Student: The target is phosphoribosyl-AMP cyclohydrolase, an enzyme of histidine biosynthesis. Its site combines a short helical stretch with neighbouring strands and loops, and the binder is a nanobody.

The target sequence is: MKPNFSKGLLPAVVIEEGTKEVLMLAYMNEEAYEKTLKTKRTWFYSRSRRSLWNKGETSGHVQHVQSLYLDCDQDAIVVFVKQVGPACHTGEKTCFHYKII

The starting nanobody is: QVQLQESGGGLVQAGGSLRLSCTTSGRTSSIGYLSWFRQAPGEEREFVGAINVVRGITDYADSVKGRFTISRDNAKNTFYLQMNSLKTEDTAVYYCAAEVRPSDSPSDEENYWGQGTQVTVSS

Predicted starting complex, target first:
């Protein structure tokens, strides 16, 4: 079973193993997905730079992949990780730290 | 884009001290983290420490905790690695690095690296 990249990038939701907290959302192309599986480190695709990036490459706040799931239509990805340090560039544990309601 | 330039590397005796500088330029207002890495010959690049630009919070690799300190001078767009109680195992090329958040894709990382500066600790 493989992700369906036929329509472009897929959303990848990153969840902390154990706590099940949603850490962040980013996008993968096929190459980012394959590098994520191979290295057990999360890799994503940047639309603005048109290049891959490895989460935590320069901050040291890396994500070690524990498991990965596809949704029922194979067009979204969930990745469970052991997060080193904060997941957000703001220094917060998660990127979803601005509460609206 | 962000440009990074290291300086201050050199030869120092074990037990000595050295301060590295990293000058940042370009789109510096988007930087989230400034960090130091090092690479000894034949080894993979190793995280040394980082500072969150917004919160000022630092973290360090266990191998350097208590000996190395990161600080910033915002007026000069420069951050530093103060290295004390140096050991021969600290010999490496030291790189400064920046993690930048693109304004149009806030979950993405743009990663920028300096060229490196050699630190050699003699016994």
């Amino acid at each position: 079973m493989k992700p369906n990249f036929s329509k472009g990038l897929l959303p990848a939701v990153v969840i902390e193993e154990g706590t099940k907290e949603v850490l962040m959302l980013a996008y993968m192309n096929e190459e980012a997905y394959e590098k994520t599986l191979k290295t057990k480190r999360t890799w994503f695709y940047s639309r603005s730079r048109r290049s891959l990036w490895n989460k935590g490459e320069t901050s040291g706040h890396v994500q070690h992949v524990q498991s990965l799931y596809l949704d029922c239509d194979q067009d979204a990805i969930v990745v469970f990780v052991k997060q080193v340090g904060p997941a957000c560039h703001t220094g917060e544990k998660t990127c979803f730290h601005y509460k609206i309601i | 884009q962000v440009q990074l330039q290291e300086s201050g590397g050199g030869l120092v005796q074990a037990g000595g001290s050295l301060r590295l500088s990293c000058t940042t330029s370009g789109r510096t207002s988007s930087i989230g983290y400034l960090s130091w890495f090092r690479q000894a010959p034949g080894e993979e690049r190793e995280f040394v420490g980082a500072i969150n630009v917004v919160r000022g919070i630092t973290d360090y690799a266990d191998s350097v905790k208590g000996r190395f300190t990161i600080s910033r001078d915002n007026a000069k767009n420069t951050f530093y690695l103060q290295m004390n109680s140096l050991k021969t195992e600290d010999t490496a090329v030291y790189y400064c690095a920046a993690e930048v958040r693109p304004s149009d894709s806030p979950s993405d990382e743009e990663n920028y690296w300096g060229q490196g500066t050699q630190v050699t600790v003699s016994s």

How do they meet?

Tutor: Every structure and binding outcome here is a model's prediction, with no measurement behind it. Numbering runs sequentially along each chain, without an antibody scheme. The nanobody's framework and binding loops surround the target's helical Glu57, Thr58 and Ser59. CDR1 and CDR2 reach the target's loop residues His61 and His89, while CDR3 extends to its Ser46, Arg49, Trp53 and Lys55. Each step is compared with the incumbent, the best design so far.

Student: What does the substitution Asn52Tyr do in CDR2?

Tutor: It scores far below the starting design. Asn52 hydrogen bonds to the backbone of target His89, and with tyrosine the nanobody has no reliable placement. The ring may be too large for a spot where a short amide meets the target's main chain.

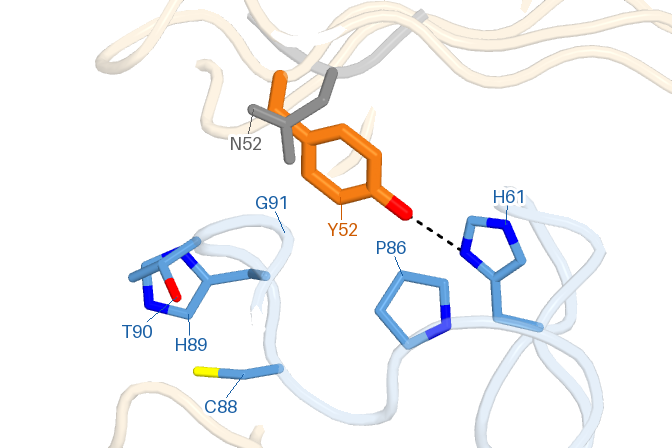
Asn52Tyr near target His89, Thr90 and Gly91, with the old side chain gray, the new one orange and target residues blue. Dashes in these pictures mark polar contacts in a single prediction; the text counts only contacts that most of the models share.

Student: What about Ala50Tyr in CDR2 together with Ala98Gly in CDR3?

Tutor: That pair comes out far behind in the prediction. Ala50 only grazes target Ser59, and the backbone of Ala98 hydrogen bonds to target Thr58. The variant's position is too uncertain to read contacts from. Tyrosine might crowd the interface or glycine might loosen the loop, but this step cannot separate them.

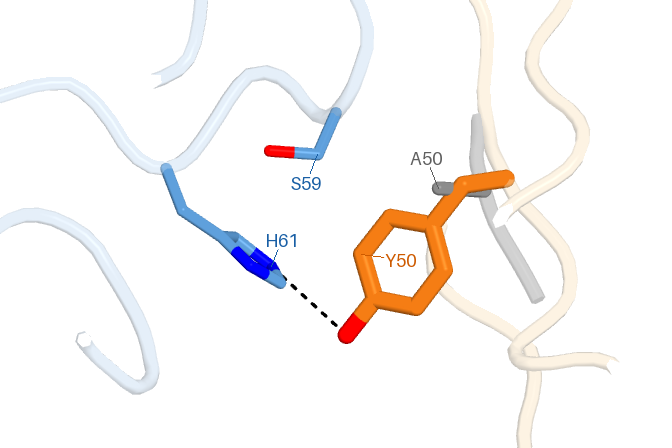
Ala50Tyr beside target Ser59 and His61.

Student: And Ala98Tyr with Glu109Met, both in CDR3?

Tutor: The result is far below the incumbent. Tyr98 loses the backbone hydrogen bond to target Thr58. Met109 still lies against target Trp53, but gives up glutamate's salt bridge with Lys55 and its bond to the Gly56 backbone. Binder Trp113 also loses its bond to target Glu57, although new bonds appear elsewhere. The lost polar contacts plausibly matter, and either substitution could be responsible.

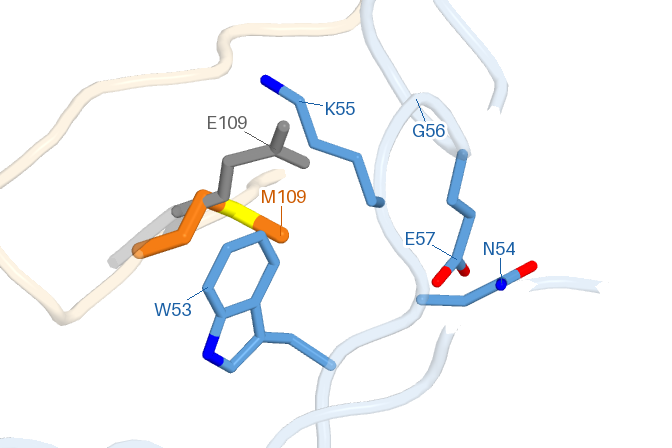
Glu109Met beside target Trp53, Lys55 and Gly56.

Student: How do Tyr33Leu in CDR1 and Glu110Asp in CDR3 fare together?

Tutor: They fall far behind in the prediction. Tyr33 rests against target Ser59, His61 and His89 and hydrogen bonds to His61, while Glu110 touches target Arg49. No dependable arrangement emerges for the variant. Leucine lacks the ring and hydroxyl, and aspartate has less reach, so both may contribute.

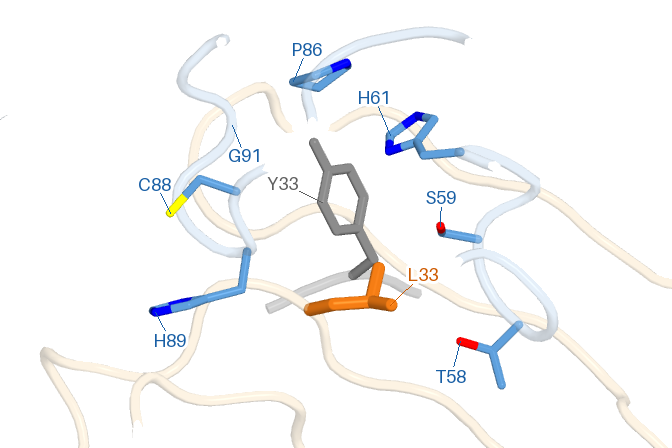
Tyr33Leu among target Ser59, His61 and His89.

Student: What happens with Ser35Gln in CDR1?

Tutor: It scores far below the incumbent. Ser35 hydrogen bonds to the backbone of target Thr58, and glutamine leaves the docking uncertain. Glutamine can form hydrogen bonds too, so its extra length is the likelier problem.

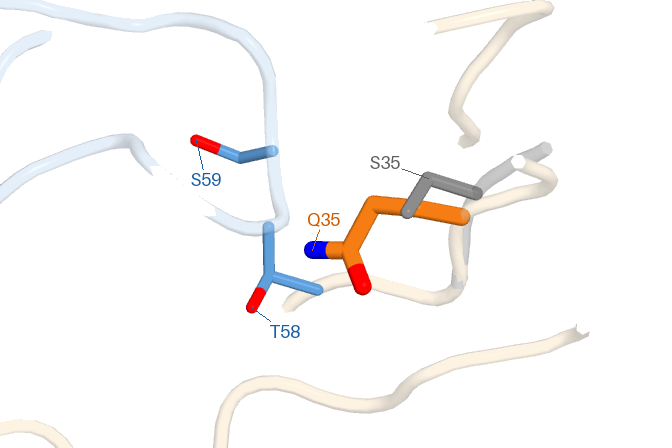
Ser35Gln next to target Thr58 and Ser59.

Student: Suppose Tyr33Asn is combined with Asp108Asn in CDR3?

Tutor: That design comes out behind. Asn33 keeps contact with target Ser59 but loses His61 and His89. Asn108 stays against target Trp53, while aspartate's packing and hydrogen bond with target Ser46 disappear. Two parts of the interface thin out at once.

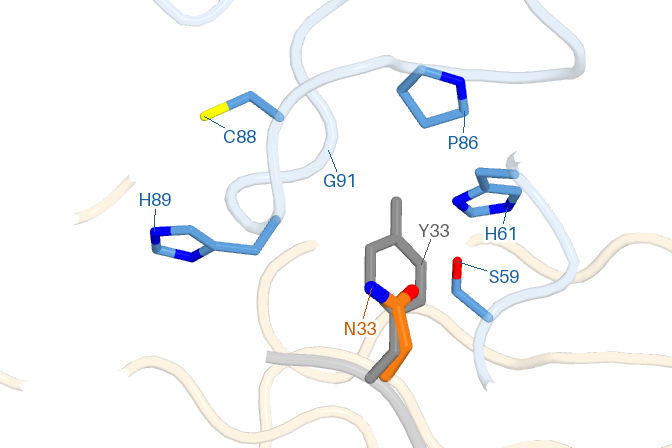
Tyr33Asn facing target Ser59, His61 and His89.

Student: And Tyr33Asn alone?

Tutor: It also scores below the incumbent, which is still the starting design. Asn33 again keeps only target Ser59, and a new contact between binder Arg55 and target Thr90 does not compensate. This substitution is enough to cause a setback, probably because a short amide cannot span the two histidines as tyrosine does. The separate effect of Asp108Asn remains unknown.

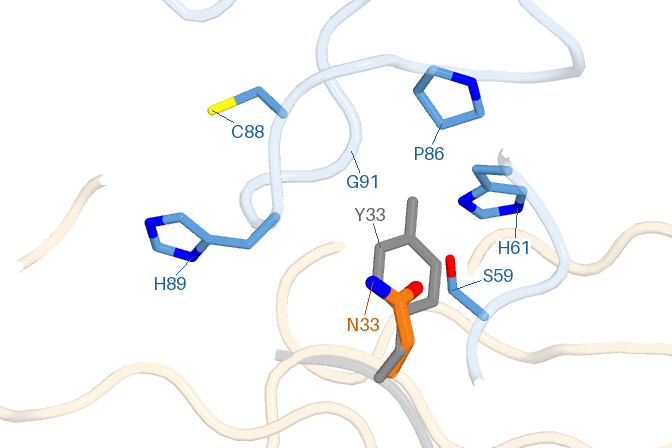
Tyr33Asn with target Ser59, His61, Cys88 and His89.

Student: What does Gly32His do in CDR1?

Tutor: It comes out about level and is not kept. Glycine scarcely reaches target His89, whereas histidine lies against it and forms a hydrogen bond. Elsewhere, binder Glu109 gains a backbone bond to target Arg49, but binder Arg101 approaches target Lys55. Repulsion between those two positive charges may offset the gains.

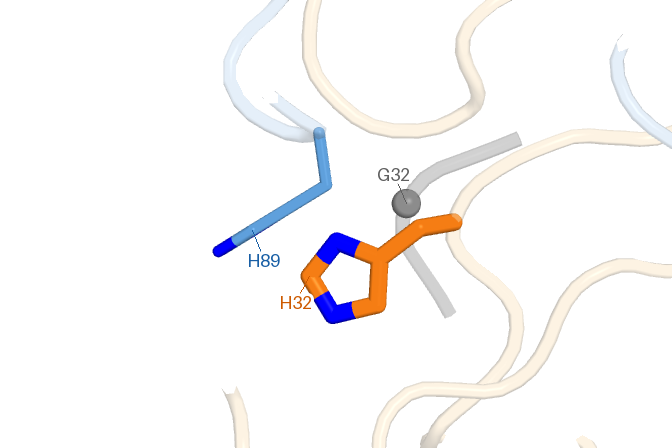
Gly32His beside target His89.

Student: How about Asn111His in CDR3?

Tutor: This step comes out ahead in the prediction and becomes the incumbent. His111 preserves asparagine's packing against target Glu57 and Thr58 and its hydrogen bond to Thr58, and adds a bond to the backbone of target Asn54. The ring, with its two nitrogens, seems able to bridge the helix and the adjacent strand.

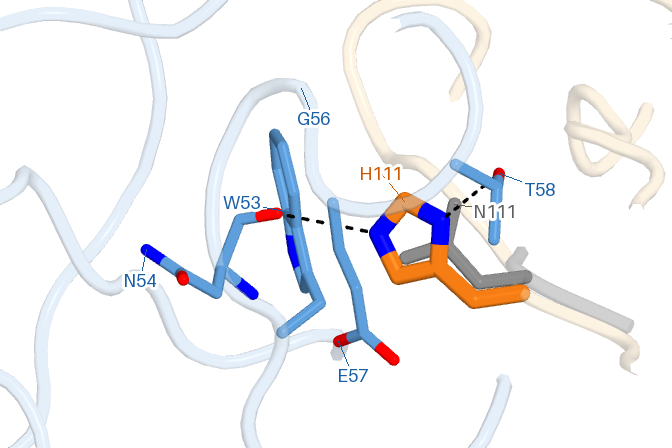
Asn111His among target Asn54, Glu57 and Thr58.

Student: What follows from Arg55Leu in CDR2?

Tutor: It roughly ties with the incumbent, so arginine stays. The salt bridge to target Glu92 goes, and leucine merely brushes Thr90 and Gly91. Binder Tyr33 also loses contact with target His89, and binder Asp59 its bond to target His61. The contacts do not explain why this costs so little.

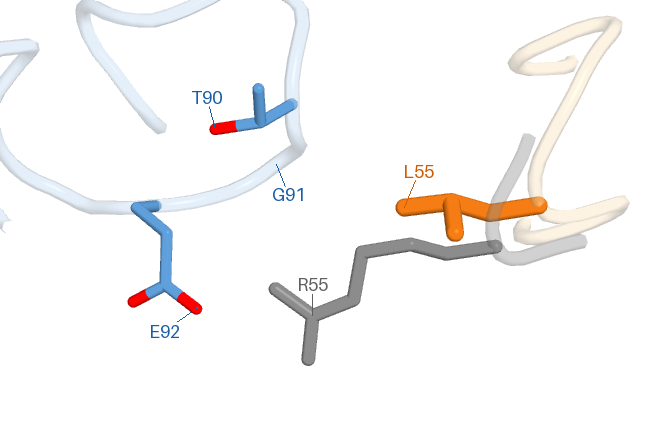
Arg55Leu near target Thr90, Gly91 and Glu92.

Student: And Ser107Val in CDR3?

Tutor: The prediction is essentially unchanged, and serine stays. Ser107 has only a glancing contact with target Trp53, while valine settles against target Ala26, and binder Tyr33 picks up a hydrogen bond to target His61. A small nonpolar contact here apparently adds little.

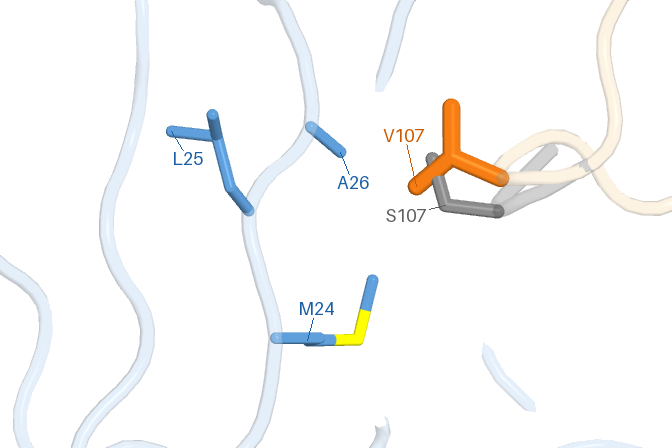
Ser107Val by target Met24, Leu25 and Ala26.

Student: What if position 111 changes again, with His111Tyr?

Tutor: That scores far below the incumbent. Tyrosine keeps the bond to the target's Asn54 backbone and the packing against Glu57 and Thr58, but loses the hydrogen bond to Thr58. Binder Ala98, Glu99 and Trp113 also lose their bonds to target Thr58, Ser59 and Glu57, respectively. The larger ring probably disturbs the polar network around the helix.

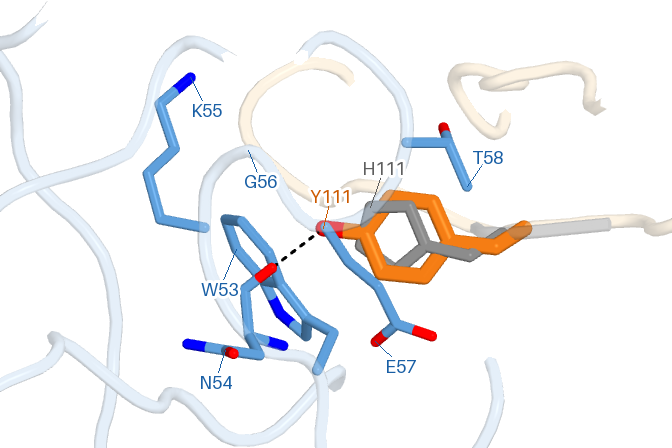
His111Tyr against target Asn54, Glu57 and Thr58.

Student: How does Pro106Ser with Asp108Glu do in CDR3?

Tutor: The pair scores above the incumbent, and both are carried forward. Proline hardly meets target His89, whereas Ser106 hydrogen bonds to it through its own backbone. Glu108 retains aspartate's contacts with target Ser46 and Trp53. Binder His111 now rests against target Asn54 and bonds to Glu57, in place of its bonds to Asn54 and Thr58. Removing proline frees a backbone NH, and glutamate offers the same charge with more reach, but neither can be credited alone.

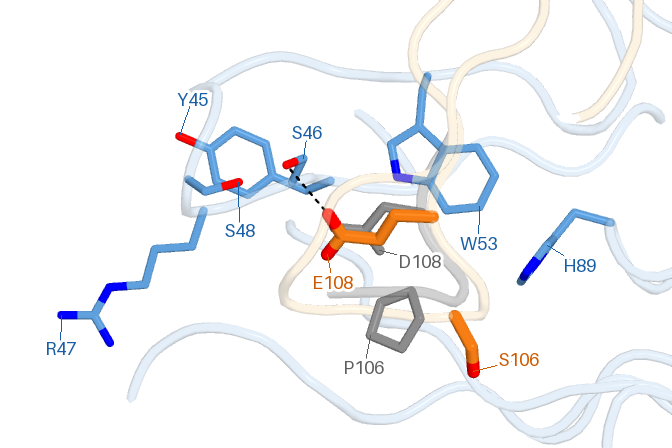
Pro106Ser and Asp108Glu with target Ser46, Trp53 and His89.

Student: What about Asn52Gln in CDR2?

Tutor: It scores about even and is not adopted. Glutamine makes the same hydrogen bond to the backbone of target His89. Given the tyrosine result, this position appears to accept a longer amide more readily than a bulky ring.

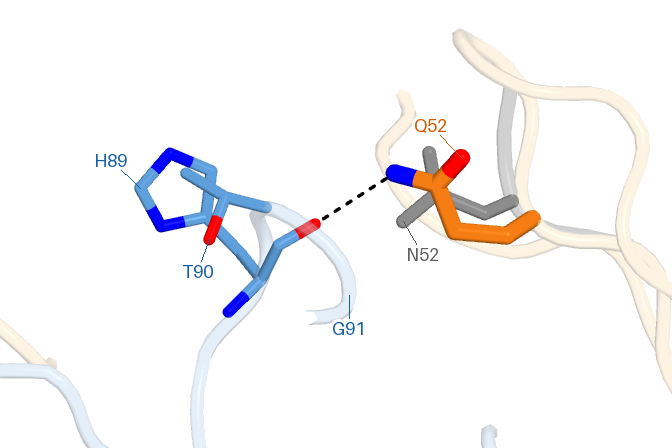
Asn52Gln near target His89, Thr90 and Gly91.

Student: And Gly32Ser in CDR1?

Tutor: Serine comes out ahead in the prediction and joins the incumbent. Glycine has no consistent target contact at this stage, while Ser32 sits against target His89. A small side chain may fill a gap, and may also steady the loop.

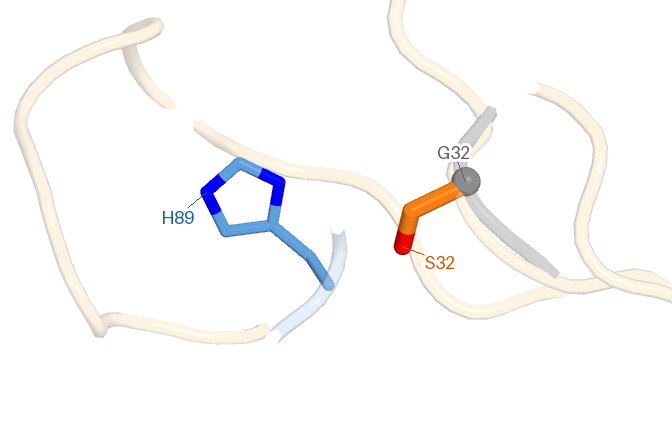
Gly32Ser next to target His89.

Student: What does Ser32Leu do from there?

Tutor: It scores below serine, which stays. Leucine also touches target His89, and binder His111 regains its bond to target Thr58. However, CDR2 loses the links from Asn52 to target His89, Arg55 to target Glu92 and Asp59 to target His61. Branched nonpolar bulk may displace that neighbouring loop. Since histidine was neutral in an earlier design, touching His89 is evidently not sufficient for a gain.

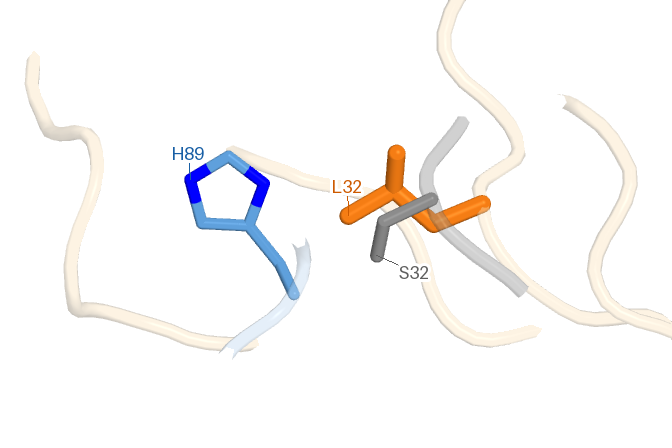
Ser32Leu alongside target His89.

Student: How does Ala98Ser fare in CDR3?

Tutor: It is about level with the incumbent, so alanine remains. Both residues hydrogen bond to target Thr58 through their backbone, which suggests that the added hydroxyl fits without contributing much.

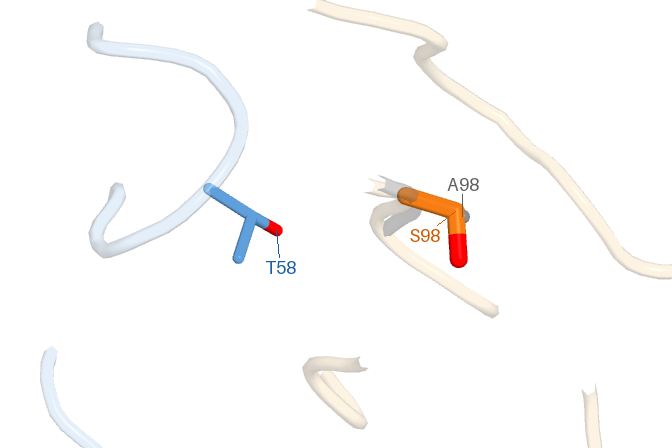
Ala98Ser beside target Thr58.

Student: And its neighbour, Glu99Tyr?

Tutor: That step comes out behind in the prediction. Tyrosine keeps the backbone bond to target Thr58 and lies against Ser59 and His89, but loses glutamate's hydrogen bond to Ser59. Although binder His111 gains a bond to target Thr58, Ser32 loses target His89, Tyr33 its bond to target His61, and Glu108 a salt bridge with target Arg49. The ring may be competing for space with CDR1.

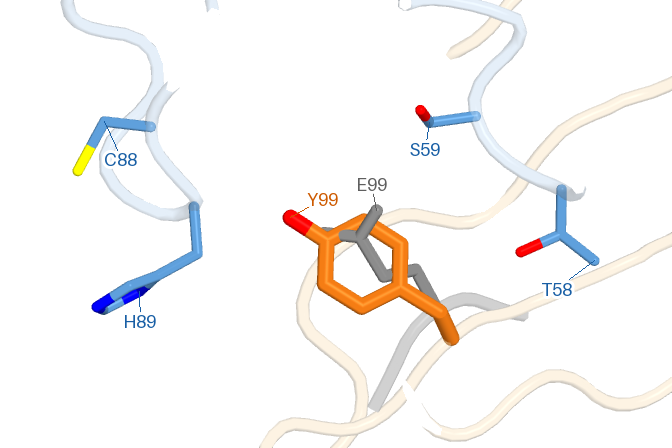
Glu99Tyr among target Thr58, Ser59 and His89.

Student: Which design is best overall?

Tutor: The one carrying Gly32Ser, Pro106Ser, Asp108Glu and Asn111His. It scores far above the start, and its interface is predicted with confidence.

Its sequence is: QVQLQESGGGLVQAGGSLRLSCTTSGRTSSISYLSWFRQAPGEEREFVGAINVVRGITDYADSVKGRFTISRDNAKNTFYLQMNSLKTEDTAVYYCAAEVRPSDSSSEEEHYWGQGTQVTVSS

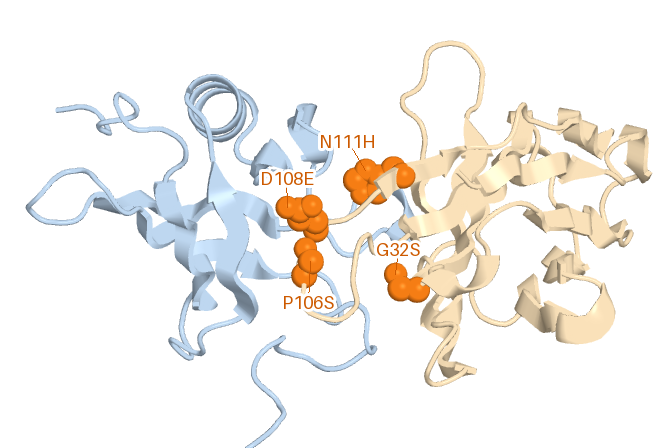
The whole final complex, with the target pale blue, the binder pale orange and side chains that differ from the start as orange spheres.

Student: So what does this target want from a binder?

Tutor: The predictions favor a close, polar fit around the target's Glu57, Thr58 and Ser59. On the binder, that means small residues at 35 and 98, glutamate at 99 and histidine at 111. Framework Phe37, Phe47 and Trp113 supply packing there, though no step tests them.

Facing target His61 and His89, they favor tyrosine at binder position 33, serine at 32 and an amide at 52. In CDR3, Ser106 and Glu108 are favored as a pair, and the acidic run from 108 to 110 complements target Arg49 and Lys55, though its members' separate contributions are unresolved. Binder positions 55 and 107 look more tolerant.

The main thing to avoid is added bulk near the helix or His89. Glutamine at 35, leucine at 32 and tyrosine at 52, 99 or 111 each lower predicted binding, as does trading the ring of Tyr33 for a short amide.